# A nanobody against a DUF4279 protein

A tryptophan sits in a loop of our target, a DUF4279 domain-containing protein from Planococcaceae. It belongs to a site where aromatic and charged side chains mingle across loops and strands. What should a nanobody offer such a surface?

Target sequence: MSSCTNIYCSLNFVSNEVVDLKEFRKDFQLYERLTWVKGDLQFPEYETSTRLESRITIRSEISENNDGESIINAFFEDLLQKKERLLQLKEIYSGEIFFEIIINLESDDSPIVRLQSPHLAFLTELDATLDSYVYDYKERA

Starting nanobody: QVQLQESGGGLVQAGGSLRLSCAASGNLSRFSTMGWYRQAPGKEREFVAAINWRGDTNYADSVKGRFTISRDNAKNTVYLQMNSLKPEDTAVYYCASYDPPYWGQGTQVTVSS

Predicted complex (target, then binder):
Amino acid sequence: MSSCTNIYCSLNFVSNEVVDLKEFRKDFQLYERLTWVKGDLQFPEYETSTRLESRITIRSEISENNDGESIINAFFEDLLQKKERLLQLKEIYSGEIFFEIIINLESDDSPIVRLQSPHLAFLTELDATLDSYVYDYKERA
Amino acid sequence: QVQLQESGGGLVQAGGSLRLSCAASGNLSRFSTMGWYRQAPGKEREFVAAINWRGDTNYADSVKGRFTISRDNAKNTVYLQMNSLKPEDTAVYYCASYDPPYWGQGTQVTVSS
């Protein structure tokens, strides 16, 4: 099956400050398409259309076969090993952290998102929120 | 997939007020920056206002002090309160999301002298 429901997640660090992306790249692989520094142009043809905040996105691998639990677990376990660095950066840049879990529905699957107790504790330590978004592609022509 | 629908446009006398609304359908992230743009006949589309997830705002110089952008995250809706309207504010007003970029179909605002 070449197209099936997939799941991925991301950690999103946002700050009202201009951040030094090199400080994040030392320890994290950034998802550059959703990473910017306050003041970057969004639409270059509009002078006043600039980013109002800095955002750093770290994204998981994308599940291949509706096996989101394994992807989510691996992502959280990797970030847990870097918890102290995340807390440090949060302090340096007065950052706020939120997690997103993205479900792209391509079939009549019933995907399950499961967070384990240590991962829930981790979110609490980061003072982070978690949002889940489901995009339904089953009816696209 | 996200669809943006503007409403609230119309004809108004100079000095008057209008409130535009933009309802997002679909699963638009509450952290996406939202904005308003406008295009007058024969002119390029231009930036009007933007608001991020924290409520920080930015405005084009031509509308500062007269227009106010706001958002209602519970309703997934963005507003543009337009006061002290001038004939040069006449344009089609477009709602936009930034992350990812989506555009509405536009709503006409006509300000008569």

Every structure and every effect on binding here is computed by a predictive model, not measured. Numbering runs sequentially along each chain rather than following an antibody scheme. Each trial modifies the baseline, the best design so far.

## Trial 1: W53I and R54K

What happens when CDR2 takes W53I and R54K together?

Prediction: The modelled interface deteriorates. In the baseline, W53 rests against target V14 and E96, while R54 hydrogen-bonds to target N16 and forms a salt bridge with E96. Lysine keeps the charge, yet the variant cannot be placed reliably, and either swap could be responsible.

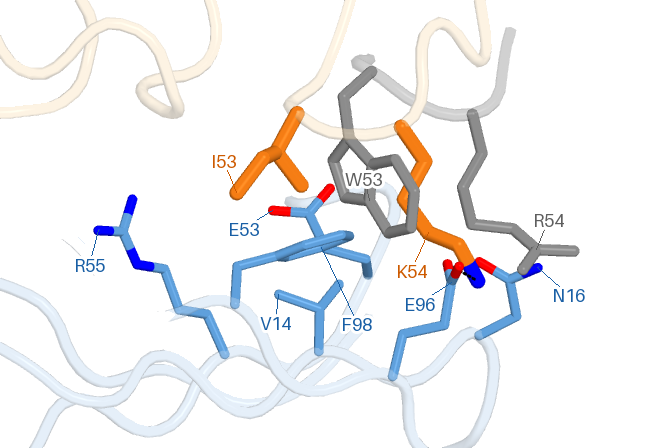
W53I and R54K near target V14, N16 and E96, with old side chains gray, new ones orange and target residues blue. The close-ups each come from a single predicted structure, whose polar contacts are dashed; some don't hold up in repeat predictions, and the text doesn't count them.

## Trial 2: Y98Q

How does Y98Q in CDR3 fare?

Prediction: Predicted binding is about the same. The tyrosine lies against target Q42 and F43 and hydrogen-bonds to S49. Glutamine keeps only Q42, adding a hydrogen bond to it, while binder D99 gains contact with target L34. The ring appears dispensable, and the baseline stays.

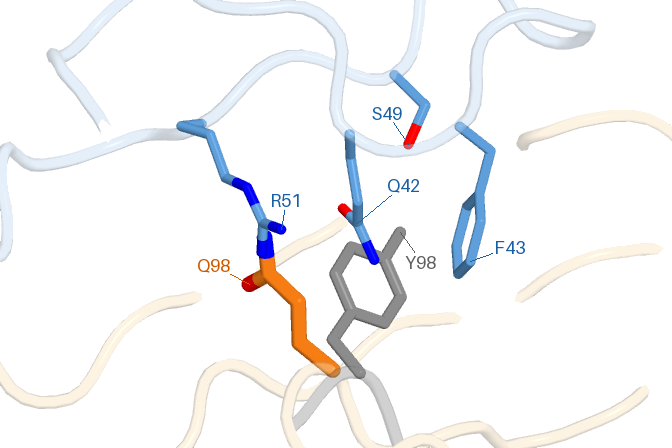
Y98Q with target Q42, F43 and S49.

## Trial 3: N52V and D99G

What follows from pairing N52V in CDR2 with D99G in CDR3?

Prediction: The calculation disfavors the pair. N52 touches target L52 and hydrogen-bonds to E53; D99 leans on target W36 and forms a salt bridge with R51. Neither new residue can make those polar bonds, which may be why no dependable pose emerges.

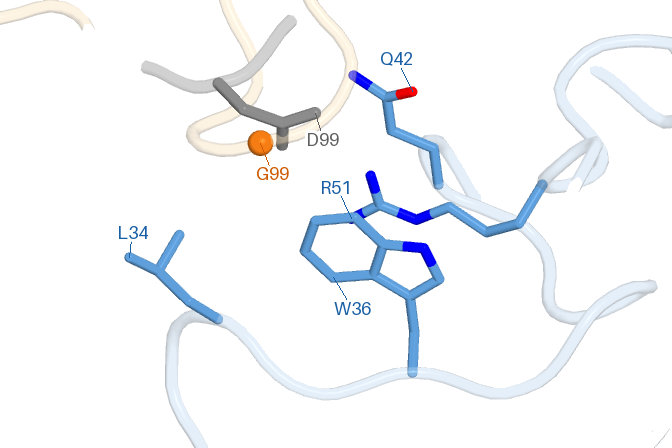
D99G with target W36 and R51.

## Trial 4: D56T, Y59T and D99E

How about D56T and Y59T in CDR2, with D99E?

Prediction: The combination is predicted to be tolerated, without displacing the baseline. Glutamate preserves aspartate's contacts with target W36 and R51, as a similar acid might. T56 turns a marginal contact with target N16 into a hydrogen bond, and position 59 loses its faint contact with target T48.

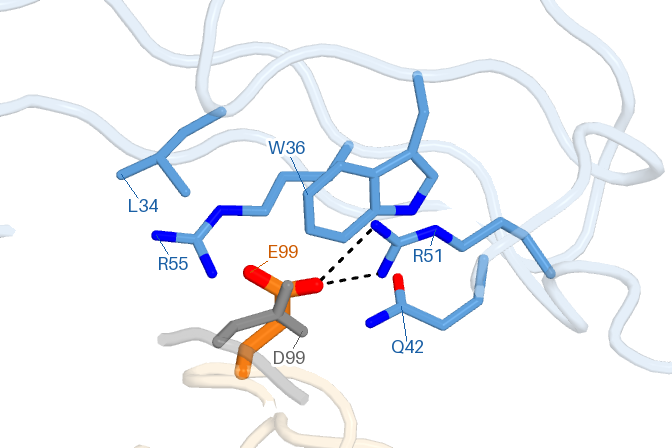
D99E with target W36, R51 and R55.

## Trial 5: F31L, T33A and D99Q

What do F31L and T33A in CDR1 do alongside D99Q?

Prediction: Predicted binding is weaker. F31 had rested on target F98, T33 had grazed target E53, and D99 had paired with target R51. Losing the acid is a possible cause, but with simultaneous swaps and no trustworthy pose, we cannot assign it.

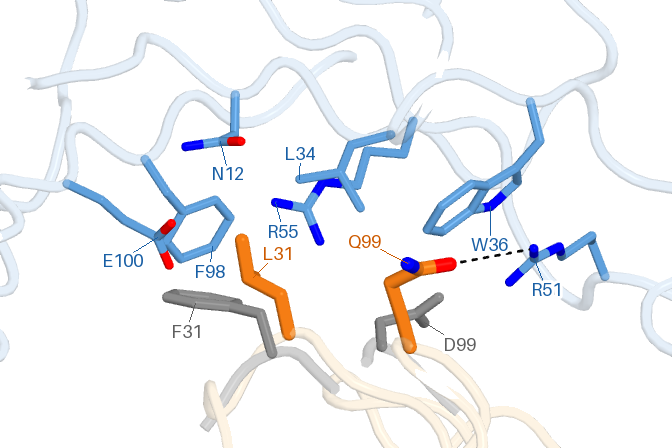
F31L and D99Q with target W36, R51 and F98.

## Trial 6: S29P and F31V

How does CDR1 respond to S29P and F31V?

Prediction: The modelled interface improves. Valine retains phenylalanine's contact with target F98 and also meets target R55. Proline, like the serine before it, only brushes target Y133, though it may stiffen the loop. The credit belongs to the pair, and both swaps enter the baseline.

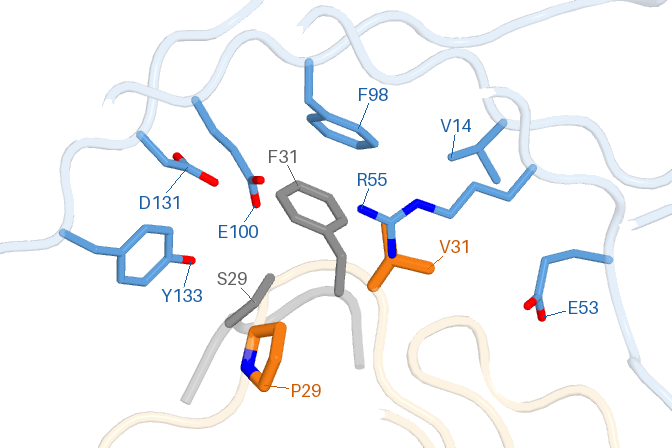
S29P and F31V with target R55, F98 and Y133.

## Trial 7: W53R

What does W53R in CDR2 bring?

Prediction: The calculation shows no clear preference. Tryptophan's contact with target V14 gives way to a salt bridge with target E96 and packing against F98. Elsewhere, binder N27 gains hydrogen bonds while R30 loses its bond to target T129. Gains and losses may cancel, and the baseline keeps W53.

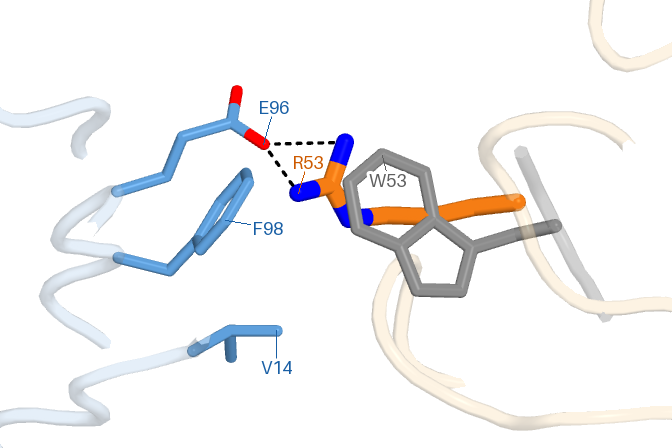
W53R with target V14, E96 and F98.

## Trial 8: Y98L, P100Y and P101L

What comes of rebuilding CDR3 with Y98L, P100Y and P101L?

Prediction: Predicted binding is much stronger. Leucine 98 keeps tyrosine's packing against target Q42 and F43, and its backbone hydrogen-bonds to Q42 and R51. Neither proline had a lasting contact. Now Y100 lies against target L34 and hydrogen-bonds to R55, while L101 meets target F43. Covering more hydrophobic surface plausibly helps, though no swap is isolated. All three join the baseline.

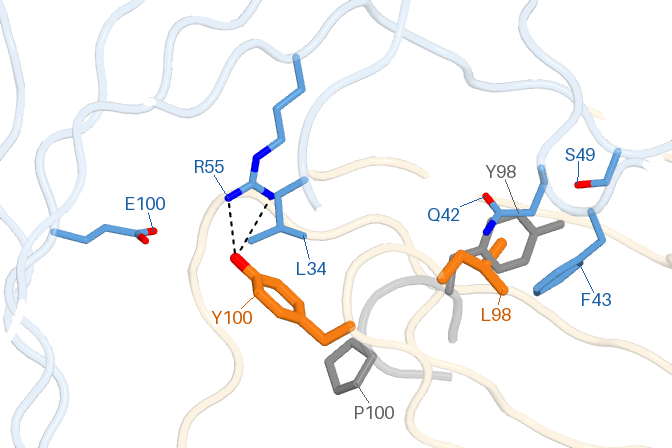
Y98L and P100Y with target L34, Q42, F43 and R55.

## Trial 9: D56F

What is the effect of D56F in CDR2?

Prediction: The swap is disfavored by the calculation. Aspartate and phenylalanine both merely skim target N16 and L52, so the contacts do not explain the loss.

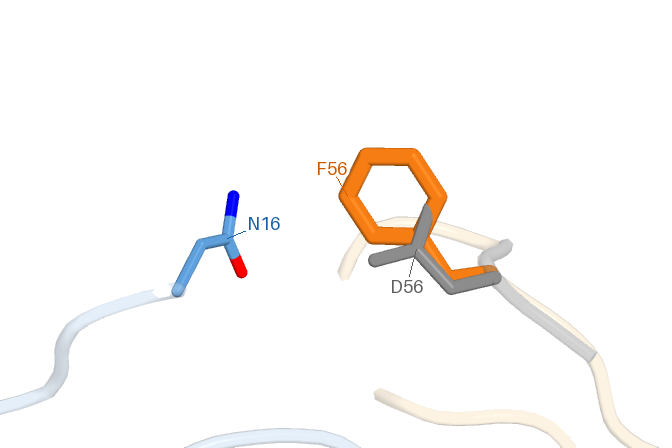
D56F beside target N16.

## Trial 10: N27I and R54D

Where do N27I in CDR1 and R54D in CDR2 lead?

Prediction: The modelled interface deteriorates sharply. Isoleucine keeps asparagine's packing on target Y133 and its backbone hydrogen bond to Y135. Aspartate loses arginine's bonds to target N16 and E96 and brings negative charge toward that glutamate. R54D is the likelier culprit, although this trial cannot separate the two.

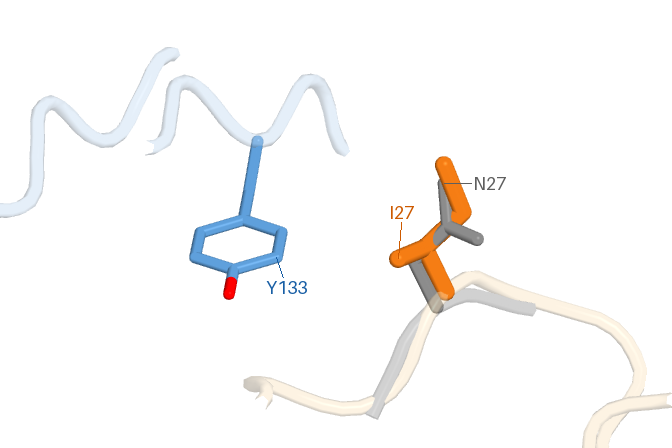
N27I beside target Y133.

## Trial 11: R54I

And R54I on its own?

Prediction: It is predicted to be severely damaging. Arginine's bonds to target N16 and E96 disappear, and isoleucine finds no stable partner. Contacts shift farther away too, with binder L98 losing its backbone bond to target Q42. A long, positive, hydrogen-bonding side chain seems to anchor this loop.

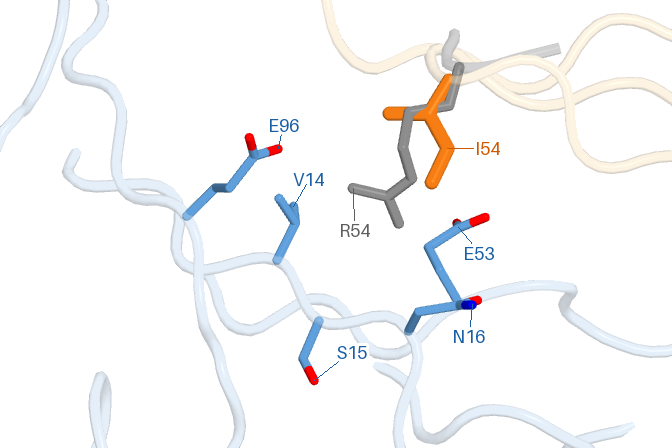
R54I with target N16 and E96.

## Trial 12: W53L and D99Q

What results from W53L in CDR2 with D99Q in CDR3?

Prediction: Predicted binding is far weaker. In this baseline W53 lies against target E96 and F98, and leucine holds neither. Glutamine 99 stays on target W36 but forfeits aspartate's salt bridges to R51 and R55, apparently with too little compensation from removing an acid near target E53. Either swap, or both, may account for the drop.

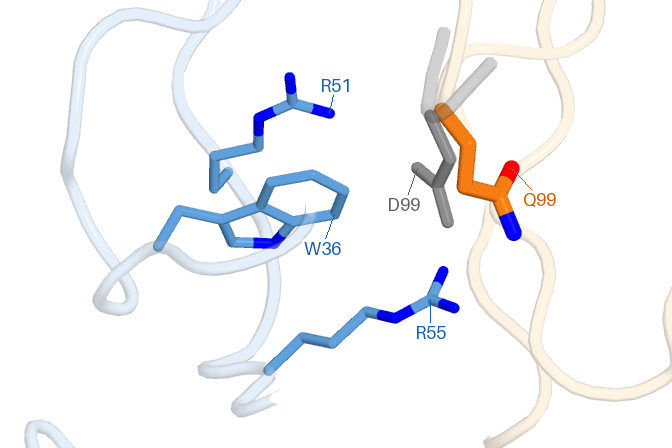
D99Q with target W36, R51 and R55.

## Trial 13: D56R

What does reversing a CDR2 charge with D56R do?

Prediction: The modelled interface is essentially as good as before. Arginine settles against target N16 and L52, which aspartate hardly reaches, but comes close to the positive target K38. Repulsion may offset the extra packing. The baseline keeps D56.

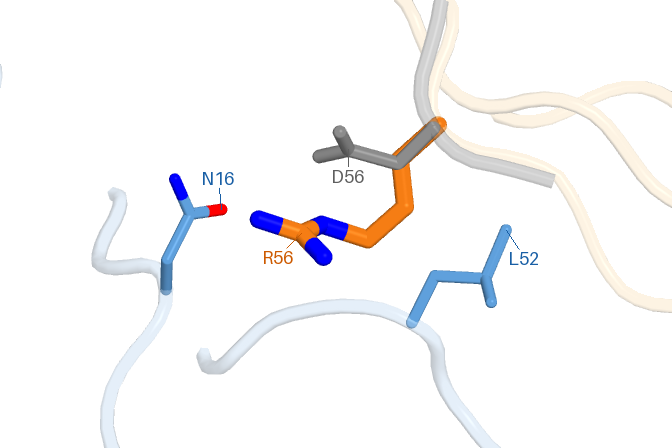
D56R with target N16 and L52.

## Trial 14: N52W

How does the design take N52W in CDR2?

Prediction: The calculation strongly disfavors it. Tryptophan lies against target L52 and E53 but lacks asparagine's hydrogen bond to E53. Neighboring binder W53 bonds to that glutamate instead and leaves target E96 and F98. The bulky ring probably pushes the loop out of position.

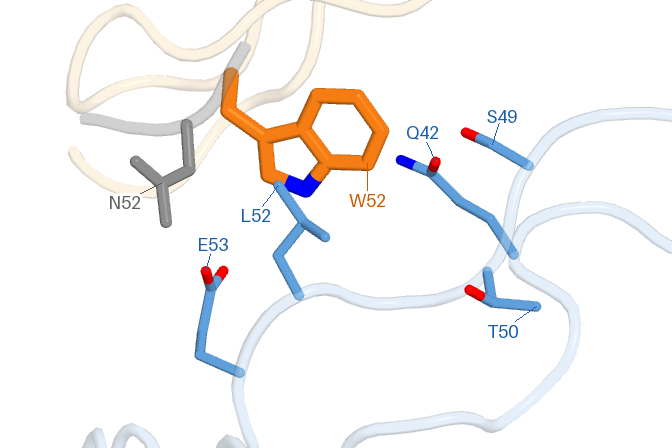
N52W with target L52 and E53.

## Trial 15: W53R

What does W53R do on the present baseline?

Prediction: The swap is predicted to be advantageous and is kept. Where tryptophan only packs against target E96 and F98, arginine forms a salt bridge with E96 while retaining F98. Binder R30 gains packing on target D131, although D99 loses its bridge to target R51. The same swap is neutral in trial 7, so its value seems to depend on the rebuilt CDR3.

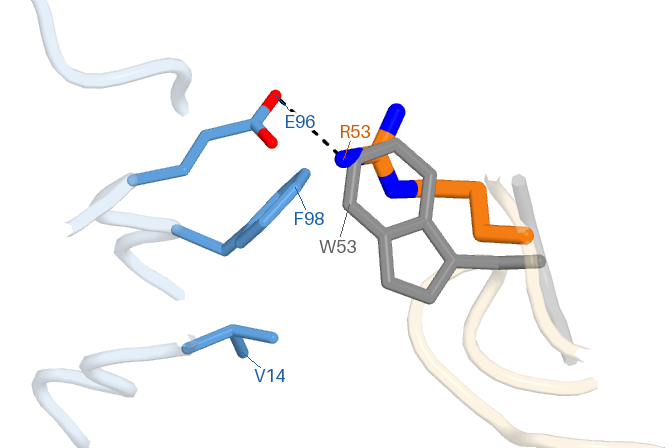
W53R with target V14, E96 and F98.

## What this target wants

The best design carries S29P, F31V, W53R, Y98L, P100Y and P101L, and its predicted binding is far stronger than the start's, with a confidently modelled interface.

Final nanobody: QVQLQESGGGLVQAGGSLRLSCAASGNLPRVSTMGWYRQAPGKEREFVAAINRRGDTNYADSVKGRFTISRDNAKNTVYLQMNSLKPEDTAVYYCASLDYLYWGQGTQVTVSS

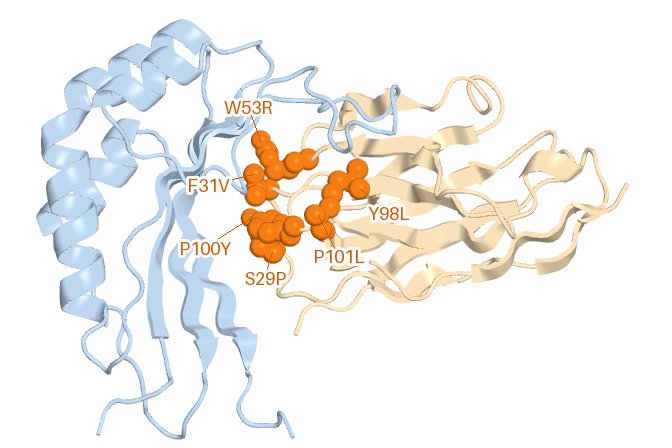
The final complex, with the target pale blue, the binder pale orange and the changed side chains as orange spheres.

In CDR2, the predictions favor positive charge near target E96: R53 makes the salt bridge, and R54 now rests against target N16. They also favor a small polar residue at 52, hydrogen-bonding to target E53.

In CDR3, they favor L98, Y100 and L101 as a set, engaging target L34, Q42, F43, R51 and R55. An acid at 99 appears to suit target W36 and the nearby arginines, although its removal is never tested alone.

In CDR1, compact P29 and V31 are favored together, against target Y133 and F98. Binder R30 pairs with target D131, and framework Y37 and F47 rest on target F43 and T48–S49, but these three binder positions are untested.

The predictions argue against bulk at binder position 52, phenylalanine at 56 and giving up arginine at 54. Short hydrophobic residues at 53 also look risky, though they appear only in combination with other swaps.